An arginine-rich patch beside a short loop poses a mixed chemical problem. A binder has to deal with long, positively charged side chains in one place, and with histidines, hydrophobic groups and exposed backbone right next door. That is the site here, on a helix-turn-helix domain-containing protein from an unclassified Mesorhizobium. Every structure and every effect on binding below comes from computation, not experiment.

The target: MEKAFGRFVRERREARRLNRAQMGTMVGLHETIFARYERAFSKLHATRLVHVCEILDCSPIEMIHFAAPHFFGQNRQEADDKLKLILRVLDMPASSASGLLNLVEGLAGANAGDDPGDR

The starting design, a 94-residue minibinder: SPEERAELRELLEDFYAAGALTDEVYEALAAGDAIAVKDALQEWMREQHAAGRFNERDQIKQAIVNLYLDEFAGEPLDEEDEEILAELRRQYNQ

Predicted starting complex, target first:
Amino acid sequence: MEKAFGRFVRERREARRLNRAQMGTMVGLHETIFARYERAFSKLHATRLVHVCEILDCSPIEMIHFAAPHFFGQNRQEADDKLKLILRVLDMPASSASGLLNLVEGLAGANAGDDPGDR
Amino acid sequence: SPEERAELRELLEDFYAAGALTDEVYEALAAGDAIAVKDALQEWMREQHAAGRFNERDQIKQAIVNLYLDEFAGEPLDEEDEEILAELRRQYNQ
């Protein structure tokens, strides 16, 4: 798992066309210390993880999906679909997110409260 | 080692004098919280870059401190990290 997190960070850094010196400067670390985290992510504590994600303009949930997709689904398609849904929800205006939440809760409540009478 | 501990102390005192470490962070380190020091140095370095006061020597010192704090916290340095530390110390003493 720790190497998957490091690969994620490296891939997103490279996609942004940032070298390790540039990334280190933005994060506030010497480039060799940043490279060390790409090699062995397990040495990266939560505060640095959040900050790295902020610099790379991505959500920590994307990193978790990359490293442990099984939390998102039983197969690759389901895990990818659920990540896309989560990211779309995170980008929604508050009113839209509230509306969607009400819709989803209404469907769950309707199923739970539906009791056809005998007769 | 005593020599490495003395070197770490000197580097931390330099950062303290530069304003990178507060008394609160120093007290946290004495209580065993090396992460507080790492976080403070990282934030200070970001601020120096944003203000145009960034310099390579401070980055080298920060890197050495990070490696020593990991080593003294019981996270032994692997072979690659030991090579990095040796090279950083060489650059710092030039």
């Amino acid at each position: 798992m720790e190497k998957a997190f490091g690969r994620f960070v490296r891939e997103r850094r490279e996609a942004r066309r940032l070298n390790r010196a540039q990334m280190g400067t933005m994060v506030g670390l010497h480039e060799t210390i940043f490279a060390r985290y790409e090699r062995a992510f397990s040495k990266l504590h939560a505060t640095r993880l959040v900050h790295v994600c902020e610099i790379l303009d991505c959500s920590p949930i994307e990193m978790i999906h990359f490293a442990a997709p099984h939390f998102f689904g039983q197969n690759r398609q389901e895990a990818d679909d659920k990540l896309k849904l989560i990211l779309r929800v995170l980008d929604m205006p508050a009113s839209s997110a509230s509306g969607l939440l009400n819709l989803v809760e209404g469907l769950a409540g309707a199923n739970a409260g539906d009791d056809p009478g005998d007769r | 080692s005593p020599e490495e501990r003395a070197e770490l102390r000197e580097l931390l005192e330099d950062f303290y004098a530069a304003g990178a470490l507060t008394d609160e962070v120093y007290e946290a380190l004495a209580a065993g919280d090396a992460i507080a020091v790492k976080d403070a140095l990282q934030e200070w370095m970001r601020e120096q870059h944003a203000a145009g006061r960034f310099n390579e020597r401070d980055q080298i010192k920060q890197a050495i401190v990070n490696l020593y704090l990991d080593e003294f916290a019981g996270e032994p340095l692997d072979e690659e990290d030991e090579e990095i530390l040796a090279e950083l110390r060489r650059q710092y003493n030039q």

The binder meets the target mainly through helices 3, 4 and 5. Helix 3 lies along the target's Val27, Gly28, His45 and Arg48. Helix 4 runs past target His30 and Ile33 toward Arg36, and helix 5 faces target Arg36, Arg39 and Lys43. Each round mutates the best design so far and is compared with it, and only improvements are carried forward.

Round 1 combines p.Gln62Asp and p.Ile84Tyr, and the variant is predicted to bind worse. Binder Gln62, in helix 4, hydrogen-bonds to the backbone of target Gly28 and His30, while Ile84 in helix 5 only grazes the target. Aspartate is shorter and has no side-chain hydrogen to donate, which may matter, but the model cannot place this variant reliably.

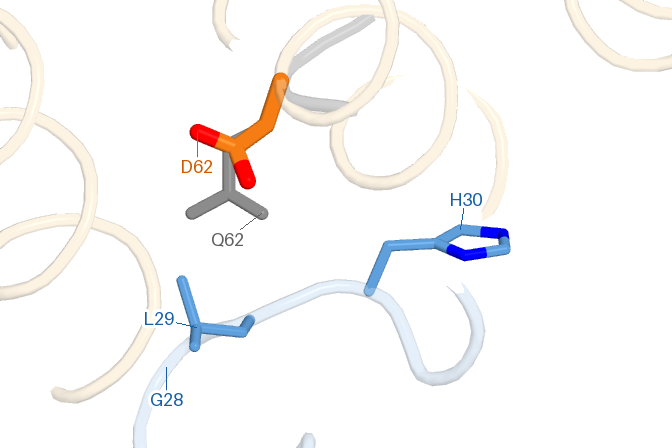
p.Gln62Asp laid onto the earlier pose near target Gly28, Leu29 and His30, with the old side chain gray, the new one orange and target residues blue. The close-ups each come from a single predicted structure, whose polar contacts are dashed; only those that persist from model to model count as bonds in the text.

In round 2, p.Arg46Glu with p.Ile60Glu appears to leave the modelled binder worse at binding. Binder Arg46 in helix 3 rests against target Val27, and Ile60 in helix 4 brushes target His30. The new pose is uncertain, but extra negative charge is evidently not enough, even against a basic site.

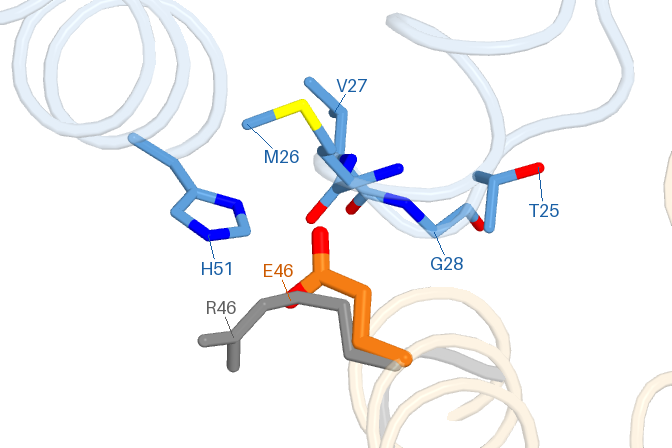
p.Arg46Glu laid onto the earlier pose near target Val27, Gly28 and His51.

Round 3 pairs p.Asp39Glu with p.Arg46Glu, which compromises predicted affinity. Binder Asp39 in helix 3 hydrogen-bonds to target His45 and touches Thr47, and glutamate lengthens it without changing its charge. No dependable pose emerges. The recurrence of Glu46 makes it a suspect, though it is never tested alone.

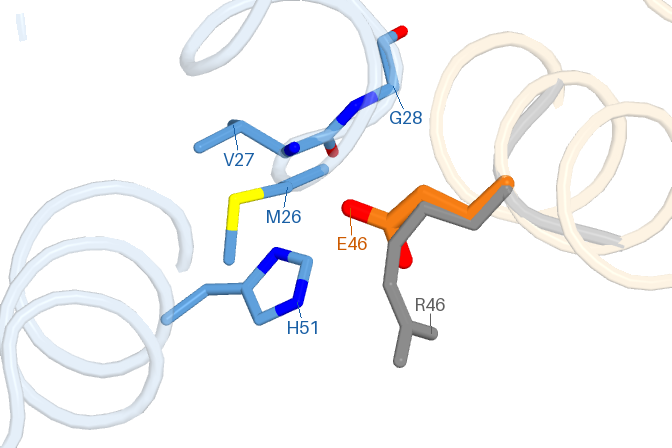
p.Arg46Glu laid onto the earlier pose beside target Met26, Val27 and Gly28.

Round 4's variant, p.Arg46Trp with p.Leu67Ser, is a drop, with weaker computed binding. Binder Leu67 in helix 4 sits against target Ile33 and Arg36, and serine offers much less nonpolar surface. That loss or the bulky ring at 46 could be responsible, and the pose is too uncertain to tell.

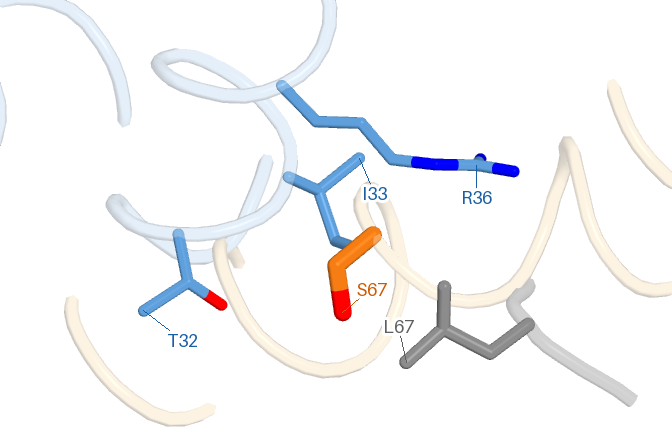
p.Leu67Ser laid onto the earlier pose near target Thr32, Ile33 and Arg36.

In round 5, p.Arg5Glu and p.Gln42Ser appear to leave the modelled binder far better at binding. Position 5, in helix 1, makes no lasting target contact either way. Binder Gln42 in helix 3 had spread across target Val27 to Leu29, hydrogen-bonding to the Val27 backbone, Arg48 and His51. Serine keeps the Arg48 bond and bonds to the Gly28 backbone, while binder Arg46 takes over the Val27 backbone.

Some contacts vanish, including binder Gln62's bond to target His30, so a small residue at 42 may simply fit more comfortably. Glu5 could also contribute from a distance. Both mutations are kept.

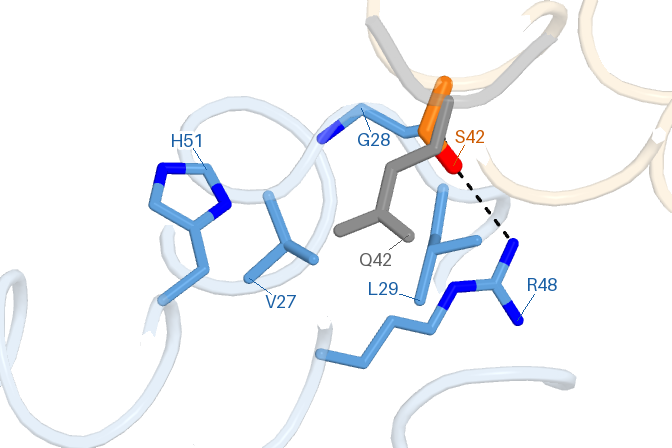
p.Gln42Ser with target Val27, Gly28, Leu29, Arg48 and His51.

Round 6 brings p.Asn66Asp and p.Leu77Ile, which boost predicted affinity. At binder position 66 in helix 4, a hydrogen bond to target Arg48 becomes a salt bridge, adding charge attraction with almost no change in shape. Loop residue 77 skims target Arg36 before and after.

Elsewhere, binder Asp78 pairs with target Lys43 and binder Gln59 bonds to the target's Leu29 backbone. Binder Gln62 loses its bond to target Gly28, and binder Lys38 comes close to the like-charged target Arg48. The Asp66 bridge is a plausible source of the gain, and both mutations stay.

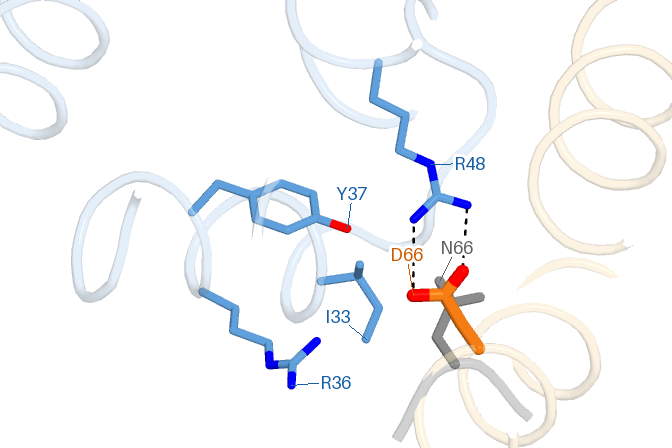
p.Asn66Asp with target Ile33, Arg36, Tyr37 and Arg48.

Round 7 tries p.Lys38Gln with p.Arg46Trp, and this variant is expected to bind worse. Binder Gln38 in helix 3 removes the charge near target Arg48 and retains its own backbone bond to it, but loses contact with target His45. Trp46 gives up the bond to the target's Val27 backbone and only brushes the surface, and binder Ser42 lets go of target Arg48. These losses seem to outweigh any relief from repulsion.

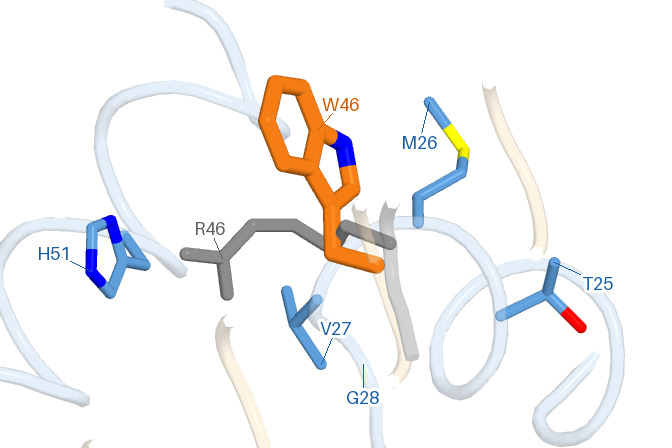
p.Arg46Trp with target Thr25, Met26, Val27 and Gly28.

In round 8, p.Ile60Gln and p.Asp81Trp leave the binder far worse at binding in the model. Binder Ile60 is peripheral, but Asp81 in helix 5 forms salt bridges with target Arg36, Arg39 and Lys43. The variant cannot be placed with confidence, though trading that carboxylate for a large neutral ring is the likelier cause.

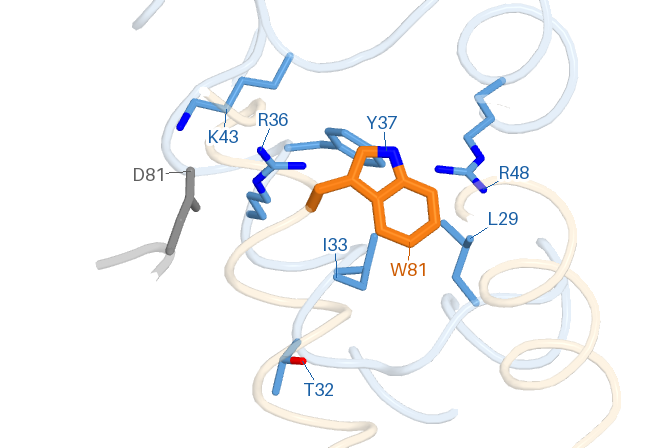
p.Asp81Trp laid onto the earlier pose near target Arg36, Tyr37 and Lys43.

Round 9's mutations, p.Ile35Leu and p.Asp70Ala, severely compromise predicted affinity. Binder Leu35 in helix 3 touches target His45 just as isoleucine did. Ala70 in helix 4, however, loses the salt bridge to target Arg36 and hardly reaches it. Binder Lys38 no longer crowds target Arg48, so the missing bridge is the most evident cost.

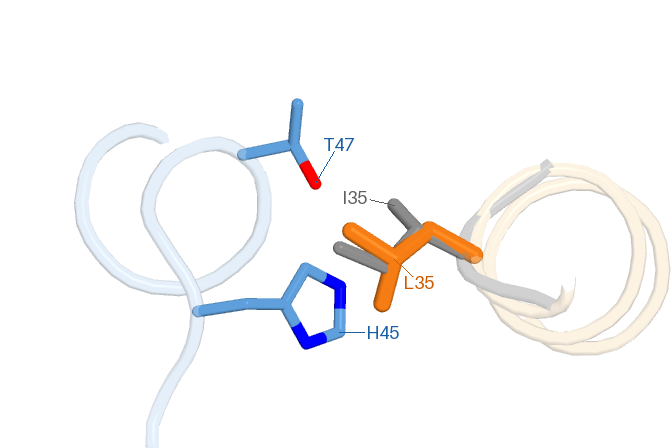
p.Ile35Leu with target His45 and Thr47.

Round 10 combines p.Lys38Phe and p.Asp66Tyr, and the variant is predicted to bind far worse. Both binder positions border target Arg48, and both now carry aromatic rings. With no trustworthy pose, crowding and the loss of the Asp66 salt bridge remain reasonable guesses.

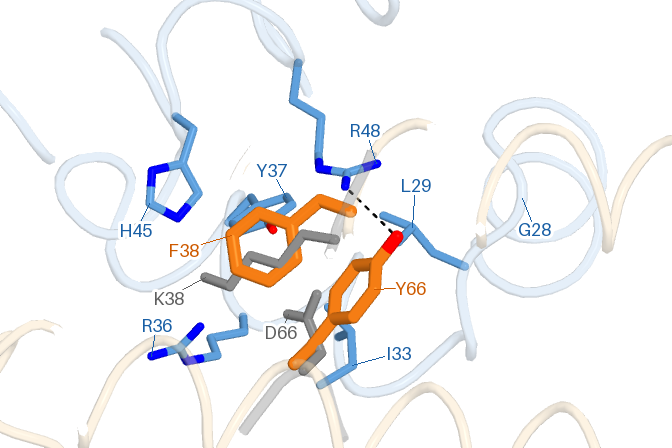
p.Asp66Tyr and p.Lys38Phe with target Arg36, Tyr37, His45 and Arg48.

In round 11, p.Gln59Glu with p.Asp70Arg appears to leave the modelled binder much worse off. Binder Gln59 in helix 4 bonds to the target's Leu29 backbone, and glutamate lacks its amide donor. Arg70 puts a positive charge where aspartate paired with target Arg36. The pose is unresolved, but the result agrees with round 9 in suggesting that position 70 needs its acid.

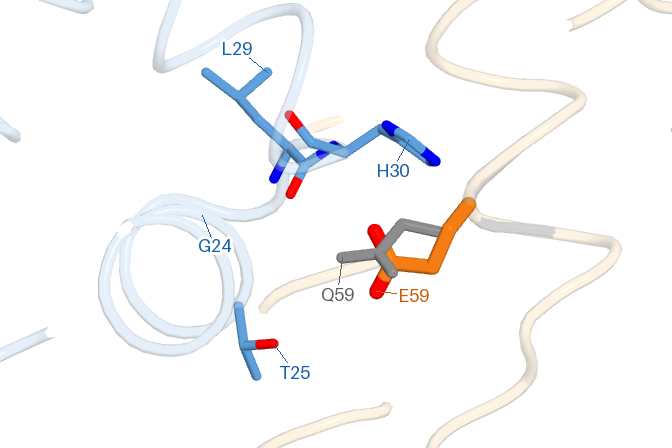
p.Gln59Glu laid onto the earlier pose near target Thr25, Leu29 and His30.

Round 12 introduces p.Ser42His and p.Leu88Ser, which sharply reduce predicted affinity. Histidine adds bulk where binder Ser42 nestles between target Gly28 and Arg48, and Ser88 in helix 5 removes the leucine that leans on target His30. Either could hurt, and the model finds no convincing pose.

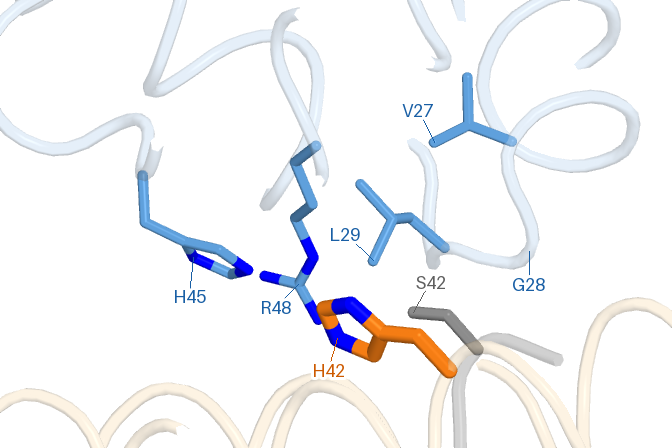
p.Ser42His laid onto the earlier pose near target Gly28, His45 and Arg48.

Round 13's variant, p.Leu11Phe with p.Gln59Asn, is a keeper, with better computed binding. Position 11 in helix 1 stays clear of the target, so any effect is presumably indirect. The shorter binder Asn59 moves its hydrogen bond from the backbone of target Leu29 to that of His30. Binder Gln62 leaves target Leu29 and regains its bond to the Gly28 backbone. The two amides may now match the loop better, although Phe11 cannot be discounted.

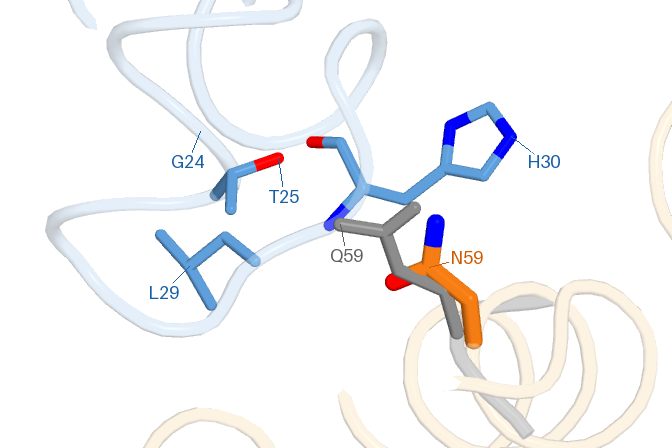
p.Gln59Asn with target Gly24, Thr25, Leu29 and His30.

In round 14, p.Asp39Glu and p.Asn59Tyr appear to weaken modelled binding. Binder Glu39 keeps aspartate's hydrogen bonds to target His45 and Thr47. Tyr59 lies against target Leu29 and His30 but makes no backbone bond, and binder Lys38 loses its bond to target Arg48. Added surface contact seems a poor substitute for these bonds, though Glu39 also featured in round 3's decline.

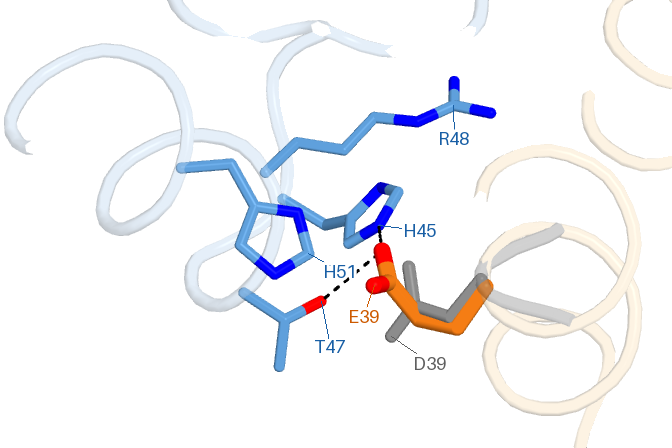
p.Asp39Glu with target His45, Thr47, Arg48 and His51.

Round 15 pairs p.Gln62Asn with p.Asp66Ser, at a large cost in predicted affinity. Binder Asn62 may be too short to reach the target's Gly28 backbone, and Ser66 cannot form a salt bridge with target Arg48. Neither explanation can be checked, because the pose is unreliable.

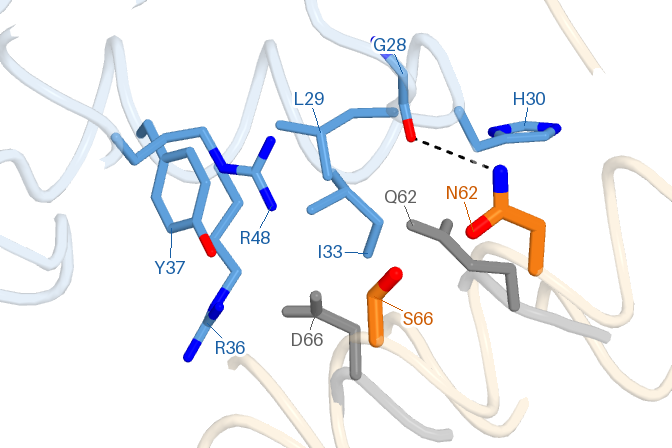
p.Asp66Ser and p.Gln62Asn with target Gly28, Leu29, His30 and Arg48.

Round 16 tests p.Ser42Asp with p.Gln62Met, and the variant is predicted to bind worse. Binder Asp42 gains a salt bridge to target Arg48, and binder Arg46 a bond to target His51. But neither Asp42 nor Met62 bonds to the target's Gly28 backbone, and binder Lys38 loses its bond to target Arg48. Another charge pair apparently cannot compensate.

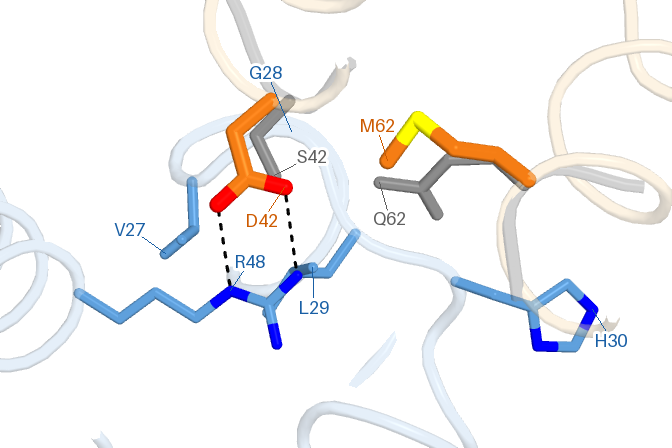
p.Ser42Asp and p.Gln62Met with target Val27, Gly28, Leu29, His30 and Arg48.

The best design overall comes from round 13 and carries p.Arg5Glu, p.Leu11Phe, p.Gln42Ser, p.Gln59Asn, p.Asn66Asp and p.Leu77Ile. It is predicted to bind far better than the start, with a confidently modelled interface.

Its sequence: SPEEEAELREFLEDFYAAGALTDEVYEALAAGDAIAVKDALSEWMREQHAAGRFNERDNIKQAIVDLYLDEFAGEPIDEEDEEILAELRRQYNQ

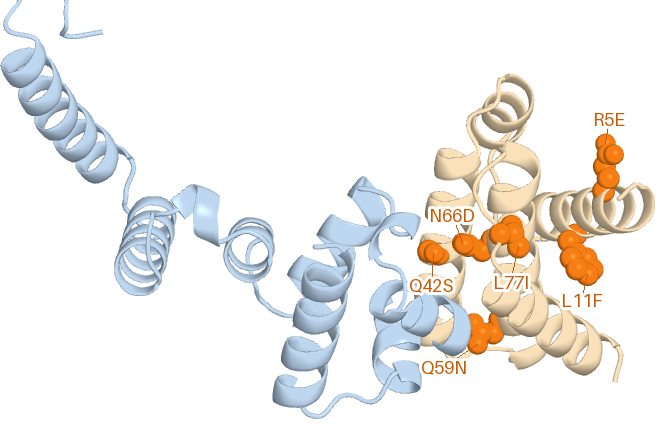
The final complex, with the target pale blue, the binder pale orange and side chains that differ from the start as orange spheres.

So what does this target want? Since mutations came in pairs, each preference is an inference, but the predictions favor well-placed acids against the basic patch. Binder Asp66 meets target Arg48, Asp70 meets target Arg36, and binder Asp78, Glu80 and Asp81 serve the target's Arg36, Arg39 and Lys43 cluster.

Along the target's backbone from Val27 to His30, they favor hydrogen-bonding side chains of the right length: a small serine at binder position 42, arginine at 46, asparagine at 59 and glutamine at 62. Around these, binder Lys38 and Asp39 hold the target's His45 region, while binder Ile35, Leu67 and Leu88 supply nonpolar contact.

The predictions disfavor removing or reversing the acids at binder positions 66, 70 and 81, shrinking the interface leucines to serine, and putting bulky rings in place of polar contacts. They also argue against adding acids indiscriminately, especially at binder positions 42, 46, 59 and 62, where the target's backbone appears to want a hydrogen-bond donor.